Designing a minibinder for an isochorismatase-like domain-containing protein

A glutamate on a helix of the target, an isochorismatase-like domain-containing protein, sits among acidic neighbors and loops with exposed backbone. A 73-residue minibinder meets this surface with its second and third helices and the loop between them. All structures and outcomes here are computed from models of the complex, not measured.

Target: MTKQALIIIDIQNDYFKGGNMELFKPEATLENVLQLEQRFKKDNQPILYIQHINEDSNAGFFIEGTEGVELRKELNPSEKDDIIVKHYPNSFLDTNLQSKLKELDAEQLVICGMMTHMCIDSTTRAAAELGYQPILIEDATATRSLEYSENKVNAEQVQTSFIAALQAFAQVESTNTFLK

Starting design: QITADEQAELDRIDDPDEREWFADYFENRAAYRAGEPVGPFEPSNGATLSDARKEELRKKLRRLVIRLQRLEQ

This is the structural model for those sequences.
């Protein structure tokens, strides 16, 4: 049996309605994240919660001391579940994530959270390079529209593009396929 | 201004260093709700507390604010 750990990345208020960086349909993503959380809690499998904090207040979101940086109230971290703070897109960079995974004897990471094109992308690639055989739960991720020069890419196209590329690094599954 | 639920949490804290740390955090939260500029969190007793003690307080605070959000609903 492969030892799995669920990593819930950046499910924080600024990405939701009323926040400073609202994503495309973040509530639908949250529903899927909560199903994964519930399954891992039911099965007594490890869950790690990643919280992003921007140290430069000019970033405009995820600022310490604001409600925007706080983890969503629907998440239910127990006292034994780690909440790991990061300051970069890559959840391994300058964090204790890898040492925590070693303590848990985690062999495989199940990845969900936000944003698909940034923290999910960076963390998934790092997990693969470190040998954690990531499973990326594509409908438990969310992104926003992007623009380069005059070229606008809507959130759905951004999502598709990044998920397509991440197949080279991770097994991609829907929430329903993973939970079956 | 800080909420009644935030004040109730402060009233339950016996350790003066912890109470001061949390009070400063809740004032930052209140400034954010009022639309005021907030910088990085810099509690008034941060220079006098050890790094280990500060990390302990940060961990407690991260979990407490999830509960506060639930109460505020």
């Amino acid at each position: 049996m492969t030892k799995q750990a669920l990593i819930i990345i950046d499910i924080q208020n600024d990405y939701f309605k009323g926040g400073n960086m609202e994503l495309f349909k973040p509530e639908a993503t949250l529903e899927n994240v909560l199903q994964l959380e519930q399954r891992f809690k039911k099965d007594n499998q490890p869950i790690l919660y990643i919280q992003h904090i921007n140290e430069d207040s000019n970033a405009g979101f995820f600022i310490e001391g604001t409600e925007g940086v706080e983890l969503r109230k629907e998440l239910n971290p127990s006292e034994k579940d780690d909440i790991i703070v990061k300051h970069y897109p890559n959840s391994f960079l300058d964090t204790n994530l890898q040492s925590k995974l070693k303590e848990l004897d985690a062999e495989q990471l199940v990845i969900c959270g936000m944003m698909t094109h940034m923290c999910i992308d960076s963390t998934t690639r790092a997990a693969a390079e470190l040998g954690y055989q990531p499973i990326l739960i594509e409908d438990a991720t969310a992104t926003r529209s992007l623009e380069y020069s005059e070229n606008k890419v809507n959130a759905e196209q951004v999502q598709t593009s990044f998920i397509a590329a991440l197949q080279a690094f991770a097994q991609v599954e829907s929430t329903n396929t993973f939970l079956k | 201004q800080i909420t009644a639920d935030e004040q109730a949490e402060l009233d339950r804290i016996d350790d003066p260093d912890e109470r001061e740390w949390f009070a400063d955090y809740f004032e930052n939260r209140a400034a954010y709700r009022a639309g005021e500029p907030v910088g990085p969190f810099e509690p008034s007793n941060g220079a006098t507390l050890s790094d280990a003690r500060k990390e302990e307080l940060r961990k407690k605070l991260r979990r407490l604010v999830i509960r506060l959000q639930r109460l505020e609903q």

That glutamate is target E67. Each round alters the parent, meaning the best design so far, and is compared with it. All changes are in the binder.

What does R62K+I66V+R70H do to the starting design? Predicted affinity is lower, and the parent stays. On helix 3, the parent's R62 rests against target V85, I66 covers target L71 and P77, and R70 hydrogen-bonds to the backbone of target K73 and L75. Each replacement is shorter and may reach less well, but the variant cannot be placed reliably, so its contacts are unknown.

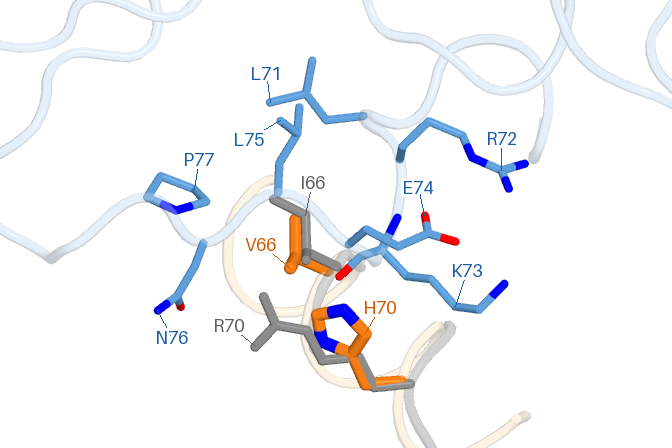
R70H and I66V overlaid on the parent's pose near target L71, K73, L75 and P77, with old side chains gray, new ones orange and target residues blue. Here and below, any dashes link polar atoms that lie close in one sampled model; only those that persist from model to model count as bonds in the text.

How does the loop change E42Q fare? It outperforms the parent in silico and is carried forward. Neither glutamate nor glutamine holds a lasting contact with the target here. Removing a negative charge may ease repulsion from the acidic site.

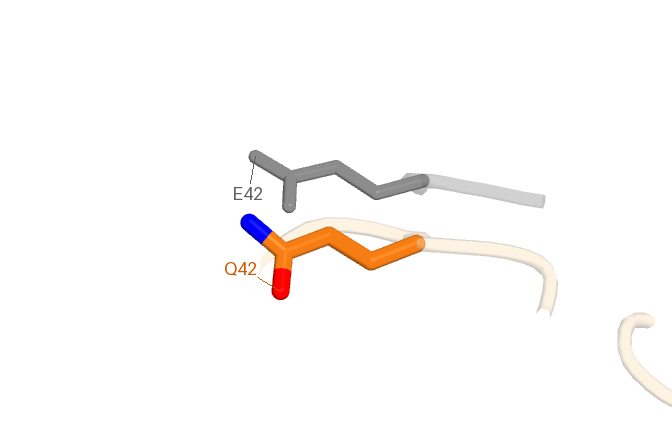
E42Q, with no target residue near enough to draw.

What follows from F41I+V65E+Q69H? The variant is far inferior by the score and is dropped. In the parent, loop residue F41 lies against target E64 and V65 against target E70, while Q69 hydrogen-bonds to target N13, E70 and the L71 backbone. The new binding mode is uncertain. Plausibly, glutamate at 65 repels target E70, and histidine cannot match the reach of glutamine's amide.

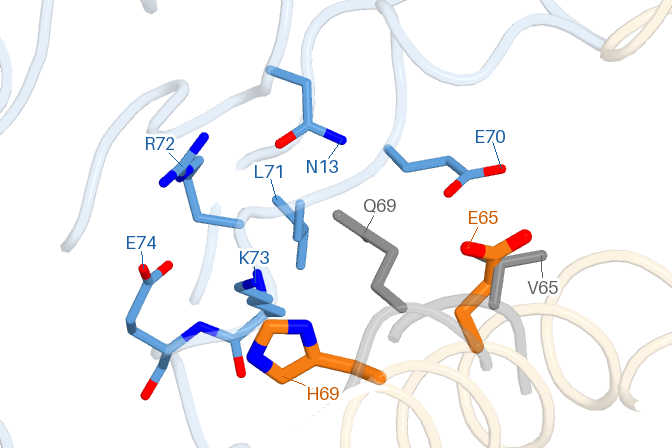
Q69H and V65E overlaid on the parent's pose near target N13, E70 and L71.

On helix 2, what is the effect of R29K+R33Q? The pair is predicted to be very harmful, and the parent stands. Its R29 forms salt bridges with target E67 and E70, and R33 also pairs with E67. The variant has no dependable placement, but lysine offers fewer hydrogen-bond donors and glutamine has no charge, so the hold on these acids probably weakens.

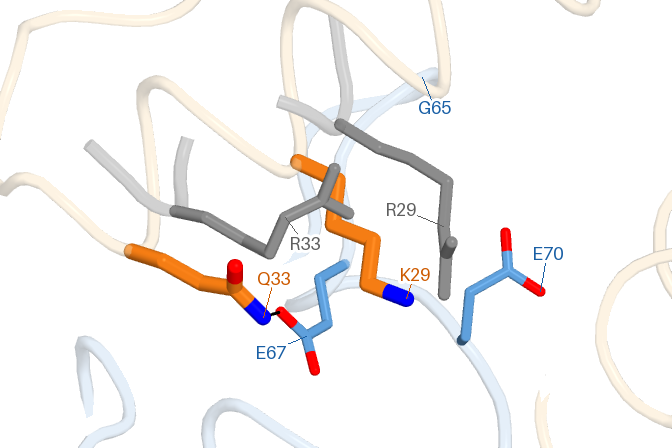
R29K and R33Q beside target G65, E67 and E70.

How does R33K+Q69D compare? Predicted affinity is much lower, so neither is kept. Lysine preserves the charge with which R33 meets target E67, though not its shape. Aspartate shortens Q69 and would put an acid beside target E70, a likely source of repulsion, although the modeled complex is too uncertain to confirm this.

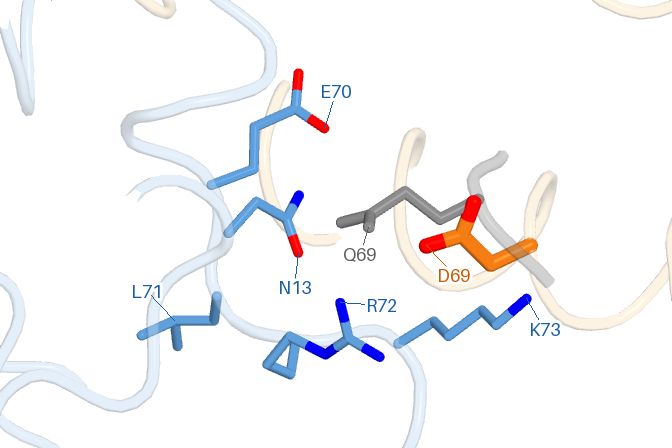
Q69D overlaid on the parent's pose near target N13, E70 and L71.

What about R33Q+F41Y? It underperforms badly in silico and is discarded, with no trustworthy geometry to inspect. Glutamine cannot form R33's salt bridge to target E67, and tyrosine adds a hydroxyl to the ring that meets target E64. Losing arginine is a recurring suspect, but its effect is not isolated.

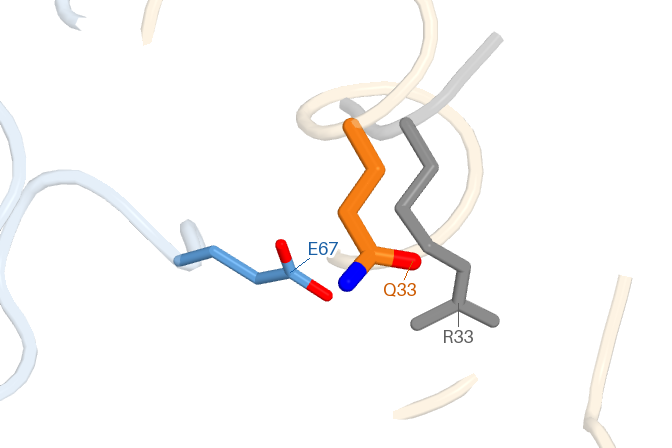
R33Q overlaid on the parent's pose beside target E67.

What happens with R29K+I66V? The result is far inferior by the score, and the parent remains. Lysine may span target E67 and E70 less well than arginine, while valine has less surface to offer target L71, K73 and P77. With no settled binding mode, these are inferences from the parent.

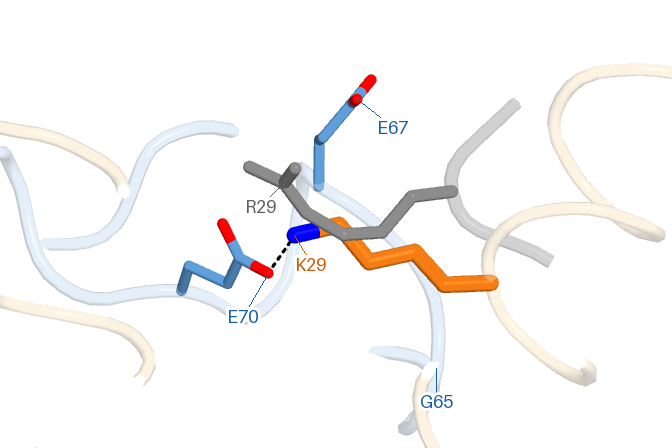
R29K beside target G65, E67 and E70.

Where does R33M+R63Q lead? Predicted affinity falls sharply, and both changes are dropped. Methionine could still lie along target E67 but cannot pair with its charge. On helix 3, R63 hydrogen-bonds to the backbone of target S78 and D81 and touches E79 and I83, a spread that glutamine may be too short to cover. Where the variant sits is unclear.

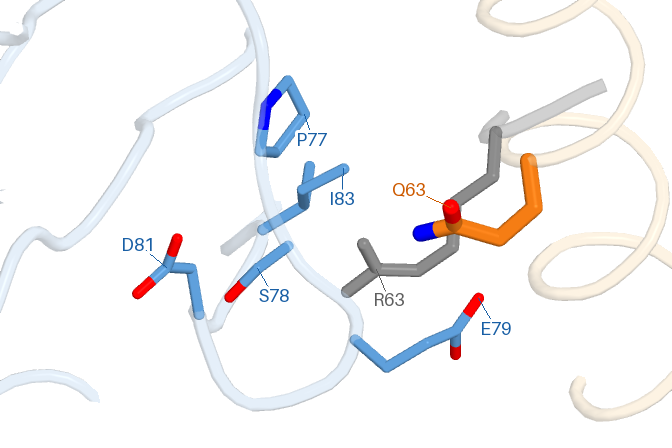
R63Q overlaid on the parent's pose near target S78, E79, D81 and I83.

What does N28Q do on helix 2? It is predicted to be strongly harmful and is not kept. Glutamine retains asparagine's contact with target G65 and adds a hydrogen bond to the target E64 backbone, while binder R62 gains contact with target I83. However, R29 loses its salt bridge to target E67, Y32 its hydrogen bond to target D14, and V38 its contact with target T66. The longer side chain seems to disturb how the helix sits.

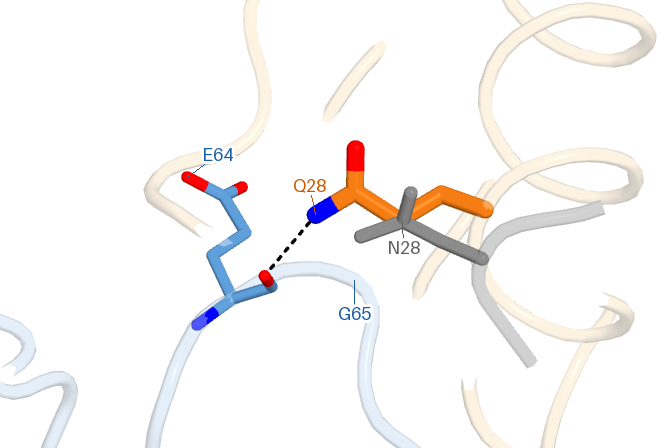
N28Q beside target E64 and G65.

How does A47E, in the loop, turn out? It underperforms in silico, leaving the parent in place. Neither residue engages the target consistently, so contacts do not explain the result. A penalty for extra negative charge would agree with the E42Q round.

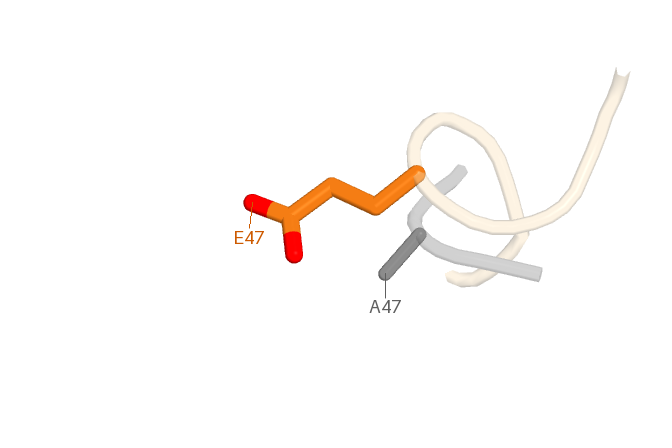
A47E, with no target residue within drawing range.

What comes of V38S+R62Y+R70H? Predicted affinity is far lower, and the set is dropped. Serine only grazes target T66, where valine sat snugly. Tyrosine leaves target V85 for Q51, I53, V69 and E70, and histidine keeps R70's backbone bonds while adding contact with target N76. On helix 2, Y25 gains a hydrogen bond to target E70, but Y32 loses its bond to target D14 and R33 no longer lies along target E67. The new contacts apparently cannot offset these losses and the removal of positive charge.

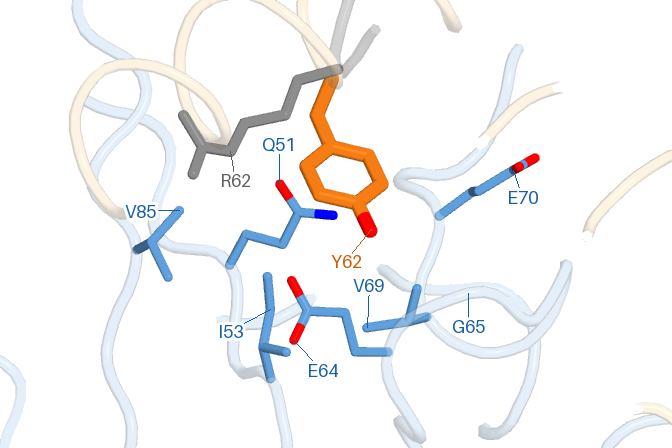
R62Y among target Q51, I53, V69, E70 and V85.

How is R29I+R62F judged? It is markedly inferior by the score, so the parent holds. Isoleucine cannot make R29's salt bridges with target E67 and E70, and phenylalanine replaces the arginine beside target V85. No reliable complex emerges, but hydrophobic groups probably suit this acidic surface less well.

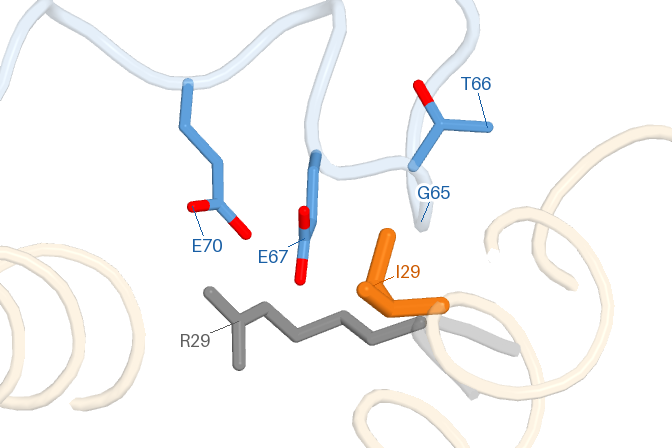
R29I overlaid on the parent's pose near target G65, E67 and E70.

What is the outcome of E20R+L61I+I66F? Predicted affinity is higher, and this becomes the parent. Position 20 on helix 2 and position 61 on helix 3 stay clear of lasting target contact, while phenylalanine covers target L71, K73 and P77 as isoleucine did. Binder F41 gains a backbone hydrogen bond with target E64, and R67 a salt bridge with target E79, though R63 loses touch with E79 and Q69 its hydrogen bond to target E70. The added positive charge may help, but no single change can be credited.

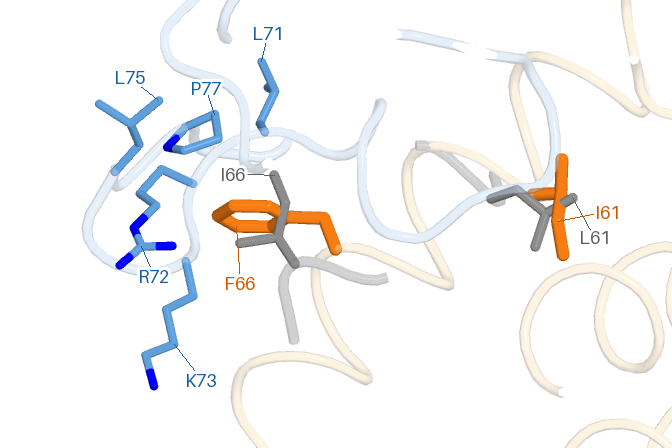
I66F and L61I, with target L71, K73 and P77 nearby.

What results from Y32H+F66I? The pair is superior by the score and is carried forward. On helix 2, histidine gives up tyrosine's hydrogen bond to target D14 and its contact with G68, stays against T66 and E67, and bonds to the E67 backbone. The restored isoleucine covers target L71 and P77. Binder Q69 regains its bond to target E70, although R67's salt bridge and the close fit of N28 and V38 are lost. The hydrogen bonds gained may outweigh those losses.

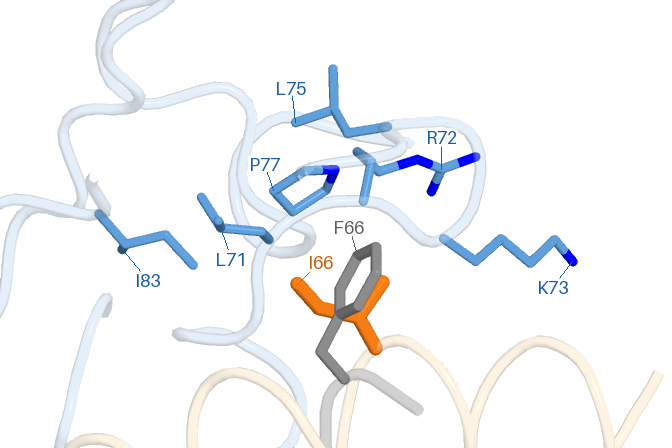
F66I near target L71, K73 and P77.

How does H32Y+K59R perform? Predicted affinity is lower, and the parent is retained. Tyrosine recovers the bond to target D14 but gives up the one to the E67 backbone. Binder N28 and V38 settle back against the target, while binder Q73 loses a hydrogen bond to target K73. Position 59 on helix 3 has no persistent contact either way. Together with the previous round, this suggests that histidine suits position 32, though it is never tested alone.

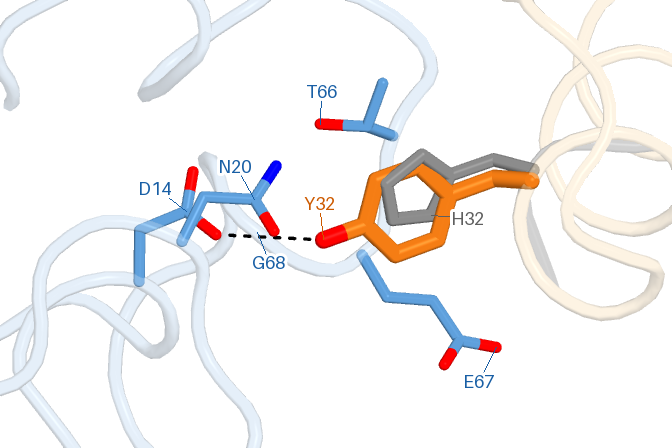
H32Y near target D14, T66, E67 and G68.

The best design overall is the one from the Y32H+F66I round, which differs from the start by E20R+Y32H+E42Q+L61I. Its predicted affinity is far higher than the start's, and its interface is modeled with confidence.

Final design: QITADEQAELDRIDDPDERRWFADYFENRAAHRAGEPVGPFQPSNGATLSDARKEELRKKIRRLVIRLQRLEQ

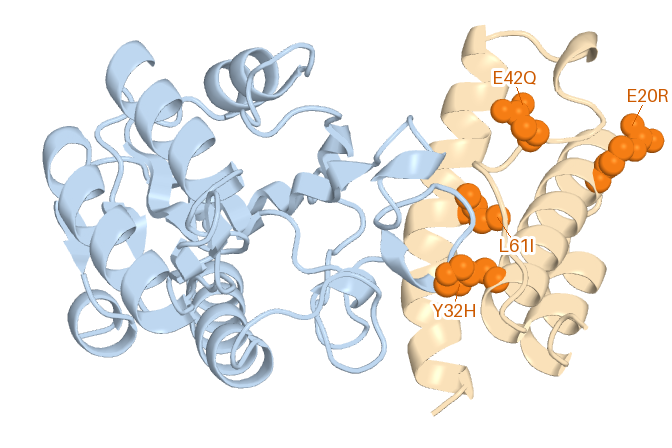
The whole final complex, with the target pale blue, the binder pale orange and side chains that differ from the start as orange spheres.

The predictions favor a binder that answers this target's acids with positive charge and its exposed backbone with hydrogen bonds. On helix 2, that means arginines at 29 and 33 for target E67, with R29 also reaching E70, a short amide at 28 beside target G65, and probably histidine at 32. In the loop, F41 lies against target E64, which also pairs with R58 and R62 of helix 3. That helix further supplies R63 and R70 for the target backbone, glutamine at 69 for target N13, E70 and L71, a small nonpolar residue at 65, and isoleucine or phenylalanine at 66 over target L71 and P77.

The models disfavor lengthening N28 and adding acid to the loop, even away from the interface. Variants that replace the contacting arginines, shrink 66 to valine or put acids near target E70 also have lower predicted affinity, though those changes always come in combination, so the cost of each remains uncertain.